# Substitutions in a minibinder against a putative thioredoxin

The target is a putative thioredoxin from Nitrososphaeria.

Target sequence: MVDPVKGTVTKRTFTGKPLFIFFTTTWCTPCQIGAQNLAKYDDETGGSAFDVLIVFVDPREGDQQYVDWKGKYGRDDWYVAEGVGMATAYKVRYLDTKYVLDKDGKITWVDLNPLEYSKVKQVLARLV

Starting binder: NKKKKSREEIRKRLEAWLRRVIKPMGLDGDEEFYIEVLLDIADELIDKGYSEQRIQNIFSSILYGFLLNSDIKNREDFRRFAREVVRELQ

Predicted complex (target, then binder):
């Protein structure tokens, strides 16, 4: 996967920290709100307790839209990439699909519901 | 009346949202049908007490699946698919 600004993203990019993976499109309104809730928690924990990878799954969207989206709803240190292939590999059928991986890369949580701040805290606080 | 008024307001906002999201998808002449199907589902979900945010969450998944699935070629395929997603996400 390739972030338009940060370059190539691999499993090694995220080794040693929990990883929050969020499958979205730029037009998914509940995803935008969920991202803002995640960013709030990321801010409150100092911005370095976990990594975030935003996977864009609408093949009609492009790099500038991902960067603009991150500026509106996320954080500069988040990774963003086109990920139709990753959505296929993870068998993602639905938007607003989230995975949380522990520091060893094991999936510890999967959810499809709108992401509320209280859930962000509940899931990630266990992994620090 | 308060309940009926709130229901109509939610439905109006959902319709406006659907038109905004669907317009750039280029749905070759059947856009009004797809919106009509989703609004019928919205009426049901509102009556069941689903929030606007939850309904948008479900509809985003319907539209995502529709966007990626070239096998949806007619009105009945879309209705069947939309209902399947609703059942799975309820």
């Amino acid at each position: 996967m390739v972030d338009p600004v940060k370059g190539t993203v691999t499993k090694r990019t995220f080794t040693g920290k929990p990883l929050f993976i969020f499958f979205t499109t730029t037009w998914c309104t509940p995803c935008q709100i969920g991202a803002q809730n995640l960013a709030k928690y990321d801010d409150e924990t100092g911005g370095s307790a976990f990594d975030v990878l935003i996977v864009f799954v609408d093949p009609r969207e492009g790099d500038q839209q991902y960067v603009d989206w991150k500026g509106k709803y996320g954080r500069d240190d988040w990774y963003v990439a086109e990920g139709v292939g990753m959505a296929t590999a993870y068998k993602v059928r639905y938007l607003d699909t989230k995975y949380v991986l522990d520091k060893d890369g094991k999936i510890t949580w999967v959810d499809l519901n709108p992401l509320e701040y209280s859930k962000v805290k509940q899931v990630l606080a266990r992994l620090v | 009346n308060k309940k009926k008024k709130s229901r109509e307001e939610i439905r109006k906002r959902l319709e406006a949202w659907l038109r905004r999201v669907i317009k750039p998808m280029g749905l070759d002449g059947d856009e009004e049908f797809y919106i009509e199907v989703l609004l019928d589902i919205a009426d049901e979900l509102i009556d069941k007490g689903y929030s606007e945010q939850r309904i948008q969450n479900i509809f985003s998944s319907i539209l995502y699946g529709f966007l990626l699935n070239s096998d949806i070629k007619n009105r009945e395929d879309f209705r069947r698919f939309a209902r399947e997603v609703v059942r799975e996400l309820q």

All structures and binding effects here are model predictions, so experiments might show something different.

## Step 1: Pro24→Ala

The thing to know about Pro24→Ala is that it strengthened the predicted interaction, and it became the current lead. This helix 1 position lost a backbone hydrogen bond to target Arg60 and only grazed Trp27. However, binder Tyr64 traded target Arg93 for Thr25, Trp27 and a hydrogen bond to Val57's backbone. Removing the rigid proline may have let the helices settle better.

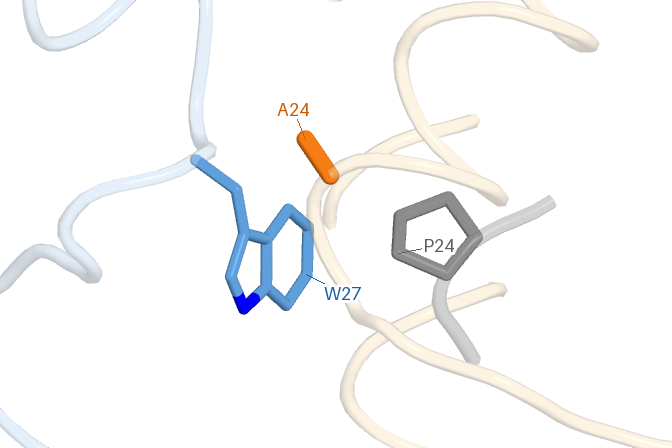
Pro24→Ala near target Trp27, with the old binder overlaid on the new pose (old side chain gray, new orange, target blue). The close-ups each come from a single predicted structure, whose polar contacts are dashed; the text counts only contacts that most of the models share.

## Step 2: Leu67→Gln

Leu67→Gln was made in helix 3, and the outcome for predicted binding was a steep decline. Leucine had rested against target Arg60, whereas glutamine merely brushed it, Trp27, Asp58 and Pro59. Binder Tyr64 also lost its new contacts, suggesting that a nonpolar neighbor helped seat it.

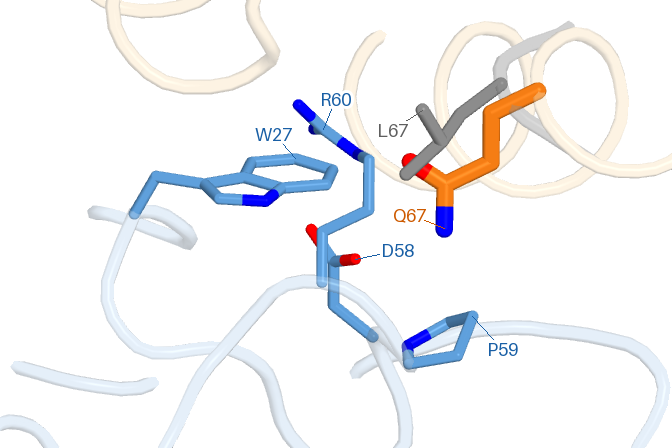
Leu67→Gln with target Trp27, Asp58, Pro59 and Arg60.

## Step 3: Gln53→Ile

Introducing Gln53→Ile raised predicted binding, and it was kept. In helix 3, glutamine had reached only target Pro114, while isoleucine added Pro30 and Ile33. A branched hydrocarbon plausibly suited this nonpolar patch better than an amide.

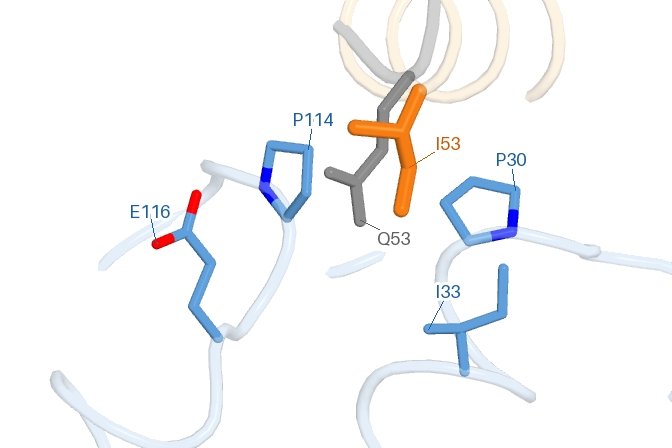
Gln53→Ile with target Pro30, Ile33, Pro114 and Glu116.

## Step 4: Asn57→Ser

Asn57→Ser weakened the modelled interaction. Serine still touched target Pro30 and Pro114 from helix 3, but was apparently too short for asparagine's hydrogen bonds to Asp96 and the Leu112 backbone. Binder Arg54 also lost contact with target Pro114.

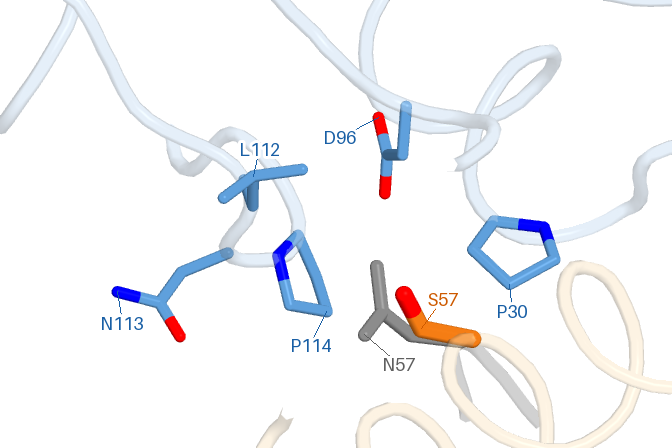
Asn57→Ser with target Pro30, Asp96, Leu112, Asn113 and Pro114.

## Step 5: Tyr64→Leu

With Tyr64→Leu in helix 3, the predicted outcome was a large drop in binding. Leucine retained target Trp27 and Leu95 but lost both the packing and the backbone hydrogen bond with Val57. The site seemed to need tyrosine's reach and hydroxyl.

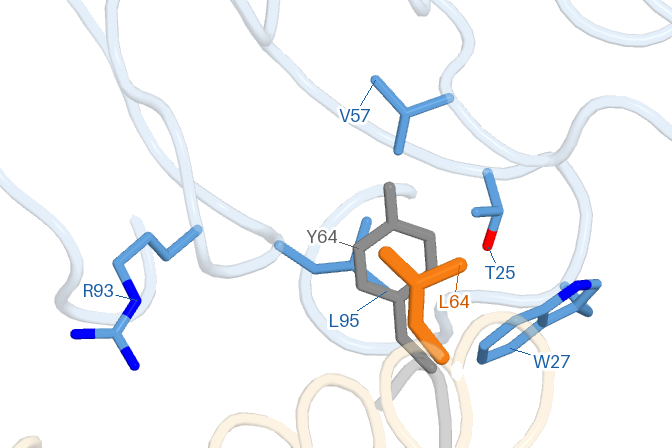
Tyr64→Leu with target Thr25, Trp27, Val57, Arg93 and Leu95.

## Step 6: Leu63→Ile and Leu68→Tyr

Introducing Leu63→Ile and Leu68→Tyr in helix 3 lowered predicted binding sharply. Position 63 stayed against target Trp27. Position 68, previously just grazing target Pro59, now packed against it and hydrogen-bonded to Asp58. These gains did not explain the decline, and neither substitution was tested alone.

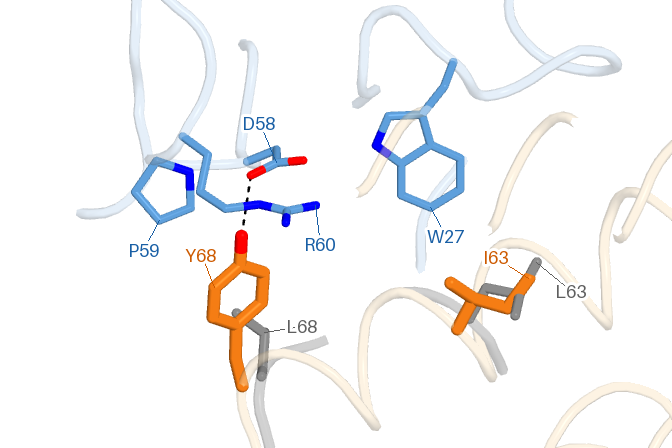
Leu63→Ile and Leu68→Tyr with target Trp27, Asp58, Pro59 and Arg60.

## Step 7: Leu68→Asn

The thing about Leu68→Asn is that it weakened the predicted interaction. Both side chains only skimmed target Pro59, but binder Tyr64 shifted toward target Arg93 and Tyr94, losing Trp27 and its hydrogen bond to Val57. The cost may therefore have been indirect.

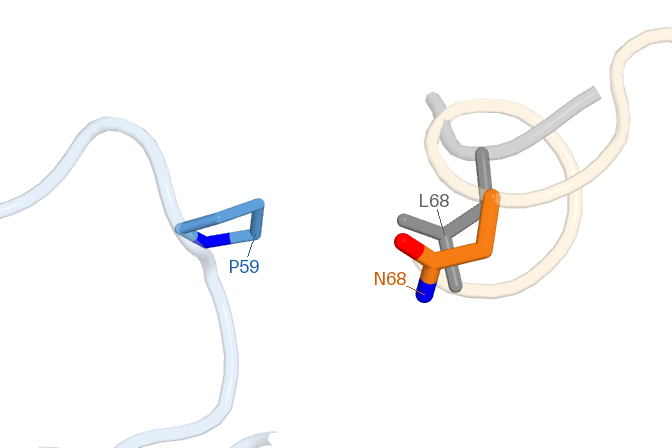
Leu68→Asn beside target Pro59.

## Step 8: Tyr64→Leu and Glu88→Asp

Tyr64→Leu was paired with Glu88→Asp, and the outcome for computed binding was a decline. Leucine again lost target Val57. In helix 4, aspartate preserved glutamate's salt bridge to target Arg93 and its hydrogen bond and packing with Tyr94. The drop was smaller than with Tyr64→Leu alone, though the contacts did not show why.

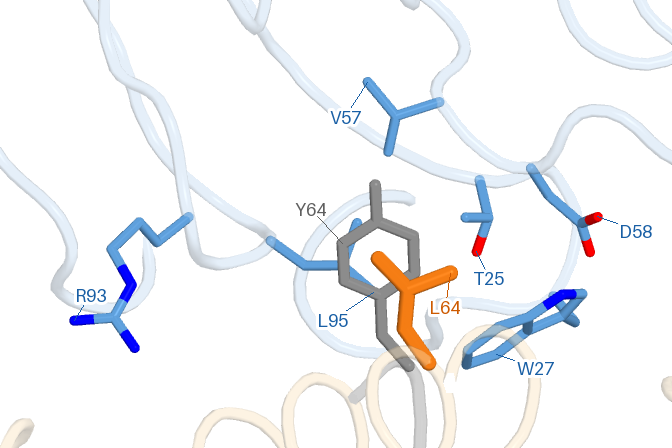
Tyr64→Leu with target Thr25, Trp27, Val57, Asp58, Arg93 and Leu95.

## Step 9: Met25→Ala

Introducing Met25→Ala in helix 1 raised predicted binding and gave a new lead. Both residues lay against target Trp27 and hydrogen-bonded to Arg60 through their backbone. Unchanged contacts left the gain unexplained, although a compact side chain may have fitted more easily.

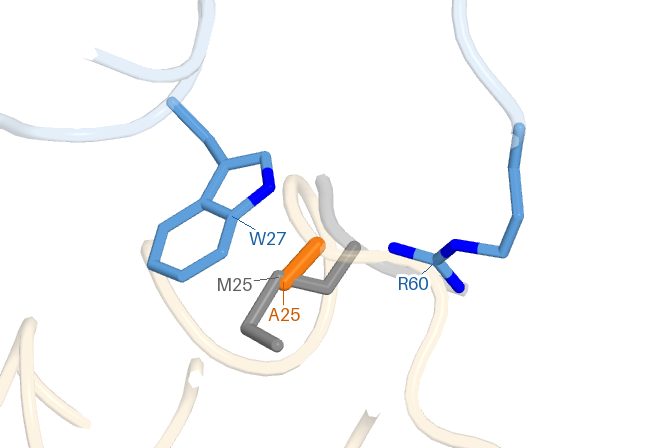
Met25→Ala with target Trp27 and Arg60.

## Step 10: Ser61→Phe

Ser61→Phe greatly weakened the modelled interaction. In helix 3, serine had touched target Tyr94 and hydrogen-bonded to the Leu95 backbone. Phenylalanine contacted both, plus Asp96, but could not make that bond. Binder Val85 and Glu88 also stopped packing against target Tyr94, suggesting that the ring crowded the site.

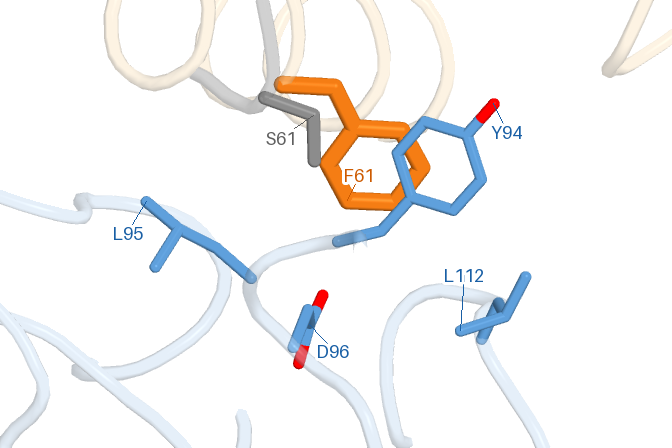
Ser61→Phe with target Tyr94, Leu95, Asp96 and Leu112.

## Step 11: Asn57→Lys

For Asn57→Lys, the predicted outcome was much poorer binding. Lysine retained target Pro30, Pro114 and the Leu112 backbone bond and gained a bond to Leu95's backbone, but touched Asp96 without hydrogen-bonding. Binder Ser61 lost its own bond to target Leu95, and binder Gln56 left target Pro30. Lysine was probably too long, as serine had seemed too short.

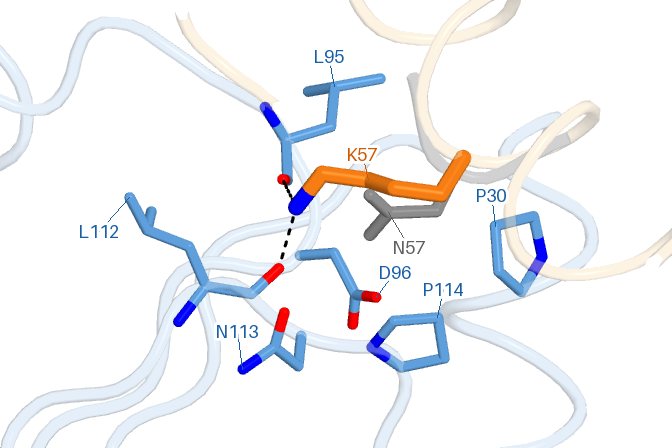
Asn57→Lys with target Pro30, Leu95, Asp96, Leu112, Asn113 and Pro114.

## Step 12: Ile58→Met

Introducing Ile58→Met left predicted binding about the same, and it was not kept. Neither side chain at this helix 3 position made a consistent contact with the target.

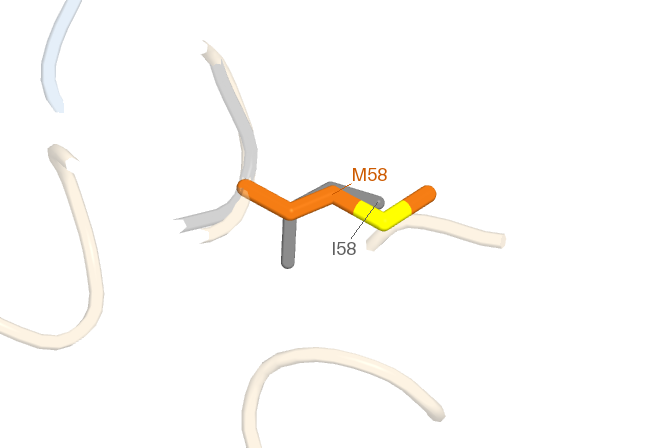
Ile58→Met, with no target residue close enough to draw.

## Step 13: Val21→Thr and Arg54→Lys

The thing to know about Val21→Thr with Arg54→Lys is that the pair strengthened the predicted interaction, and both joined the current lead. In helix 1, threonine kept valine's contact with target Trp27. In helix 3, lysine kept target Pro114 and added a hydrogen bond to Asn113.

Elsewhere, binder Glu84 formed a salt bridge with target Arg93 and binder Leu89 reached target Leu112, while binder Tyr64 lost target Trp27. The new contacts may have helped, but neither substitution could be credited individually.

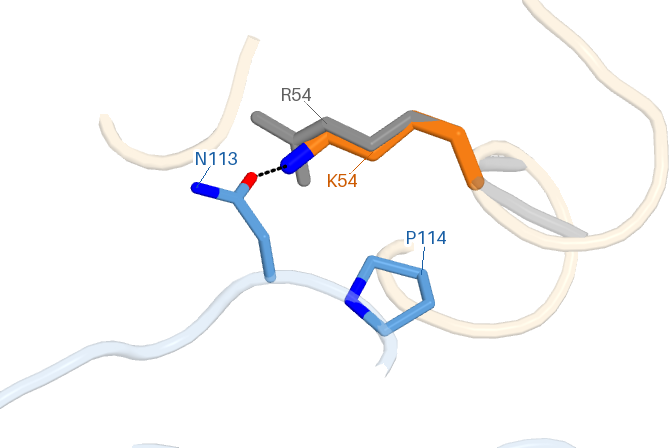
Arg54→Lys with target Asn113 and Pro114.

## Step 14: Phe33→Lys

Phe33→Lys was made in helix 2, and the outcome was essentially no change in predicted binding. Neither residue engaged the target consistently, which probably explained the tolerance. The current lead kept phenylalanine.

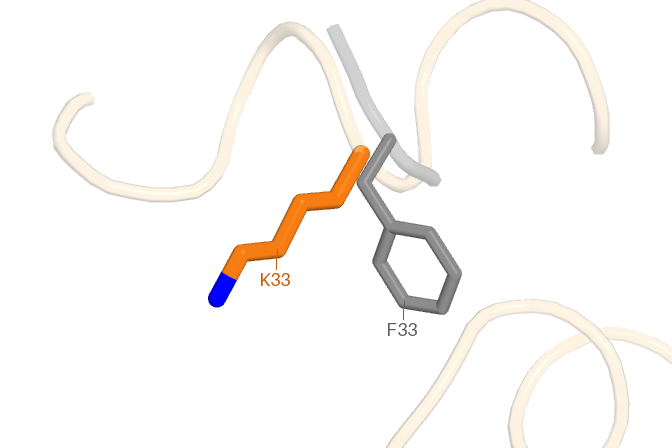
Phe33→Lys, with no target residue near enough to show.

## Step 15: Ile62→Val

Introducing Ile62→Val left modelled binding roughly intact, and it was not carried forward. This helix 3 position had no lasting target contact either way. Binder Tyr64 regained target Trp27 without evident benefit.

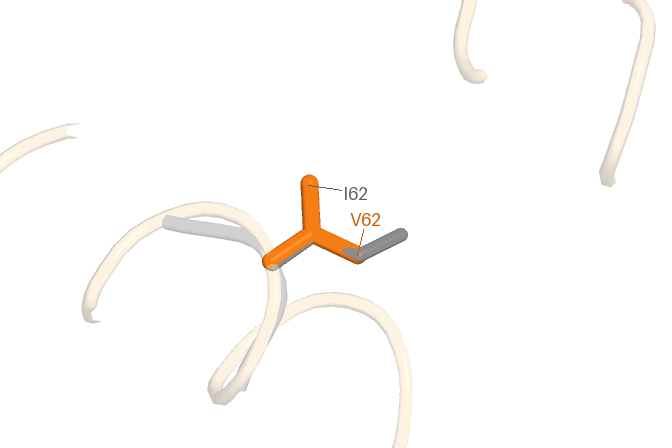
Ile62→Val, with no target residue within drawing range.

## Step 16: Glu88→Trp

Glu88→Trp weakened the predicted interaction. Tryptophan still lay against target Tyr94 but lost the hydrogen bond to it and the salt bridge to Arg93. Binder Glu84's salt bridge vanished too, although binder Tyr64 regained target Trp27. An acid appeared to suit this site better than a ring.

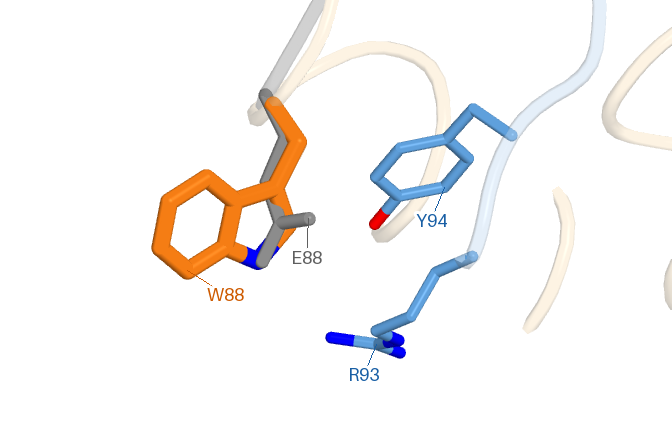
Glu88→Trp with target Arg93 and Tyr94.

## Step 17: Ala25→Lys

With Ala25→Lys, the outcome for predicted binding was a decline. The position's contacts with target Trp27 and Arg60 persisted, and binder Tyr64 regained target Trp27, so contacts offered no explanation. Lysine's length, like methionine's, may have been a burden, as may its positive charge near target Arg60.

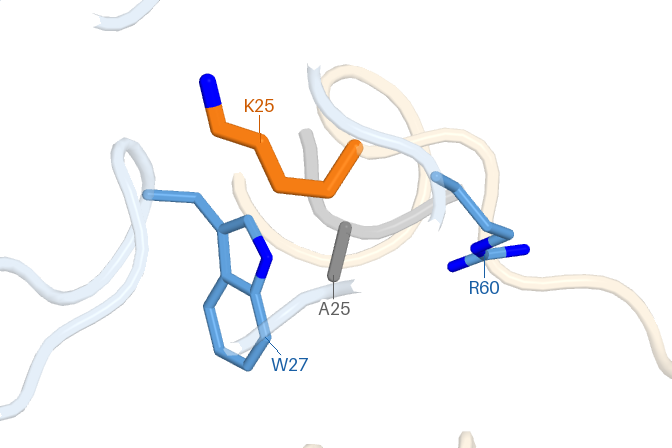
Ala25→Lys with target Trp27 and Arg60.

## Step 18: Gly65→Gln and Ile72→Val

Introducing Gly65→Gln and Ile72→Val left predicted binding about level, and neither was kept. Where glycine in helix 3 had no steady contact, glutamine packed against target Tyr94 and hydrogen-bonded to Arg93's backbone. Loop position 72 remained unengaged. Binder Glu84 lost its salt bridge to target Arg93, perhaps offsetting the gains.

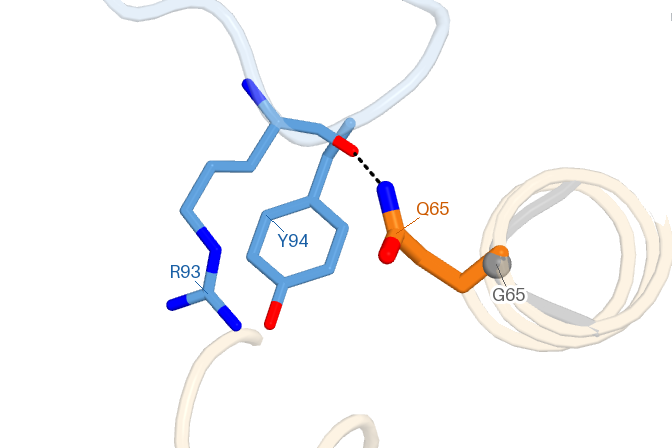
Gly65→Gln with target Arg93 and Tyr94.

## The best design and what the target wants

The best design came from step 13 and carried Val21→Thr, Pro24→Ala, Met25→Ala, Gln53→Ile and Arg54→Lys. It was predicted to bind far better than the starting binder, with a confidently modelled interface.

Final binder: NKKKKSREEIRKRLEAWLRRTIKAAGLDGDEEFYIEVLLDIADELIDKGYSEIKIQNIFSSILYGFLLNSDIKNREDFRRFAREVVRELQ

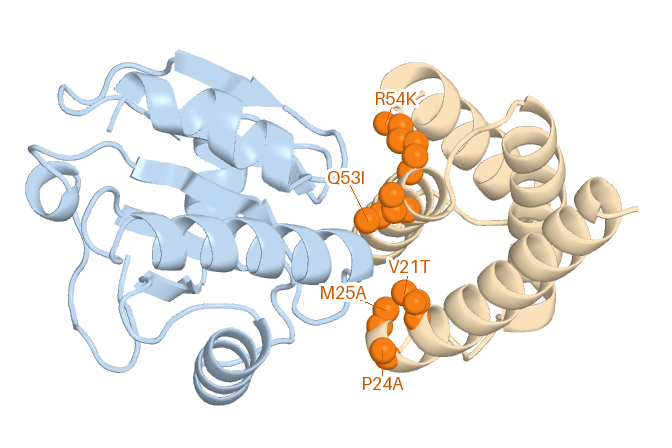
The final complex, with the target pale blue, the binder pale orange and the changed side chains as orange spheres.

Binder helix 3 carried much of the interface. The predictions favored a nonpolar residue at 53 for target Pro30, Ile33 and Pro114, and asparagine at 57 for target Asp96 and the Leu112 backbone. They also favored a small hydrogen-bonding residue at 61 for target Leu95, tyrosine at 64 for target Val57 and Leu95, and leucine at 67 against target Arg60. Retaining leucines at 63 and 68 looked safest.

In helix 1, the predictions favored alanine at 24 and 25, near target Trp27, while Thr21 and helix 3's Lys54 were supported only as a pair. In helix 4, they favored an acid at 88 for target Arg93 and Tyr94. Binder Trp17, Gln56, Glu84, Val85 and Leu89 also made contacts but were never varied.

The predictions argued against bulk at 61, a shorter or longer residue at 57, long side chains at 25, polar amides at 67 or 68, and giving up the tyrosine at 64 or the acid at 88. Extra contacts did not reliably improve predicted binding, particularly when they displaced existing hydrogen bonds or salt bridges.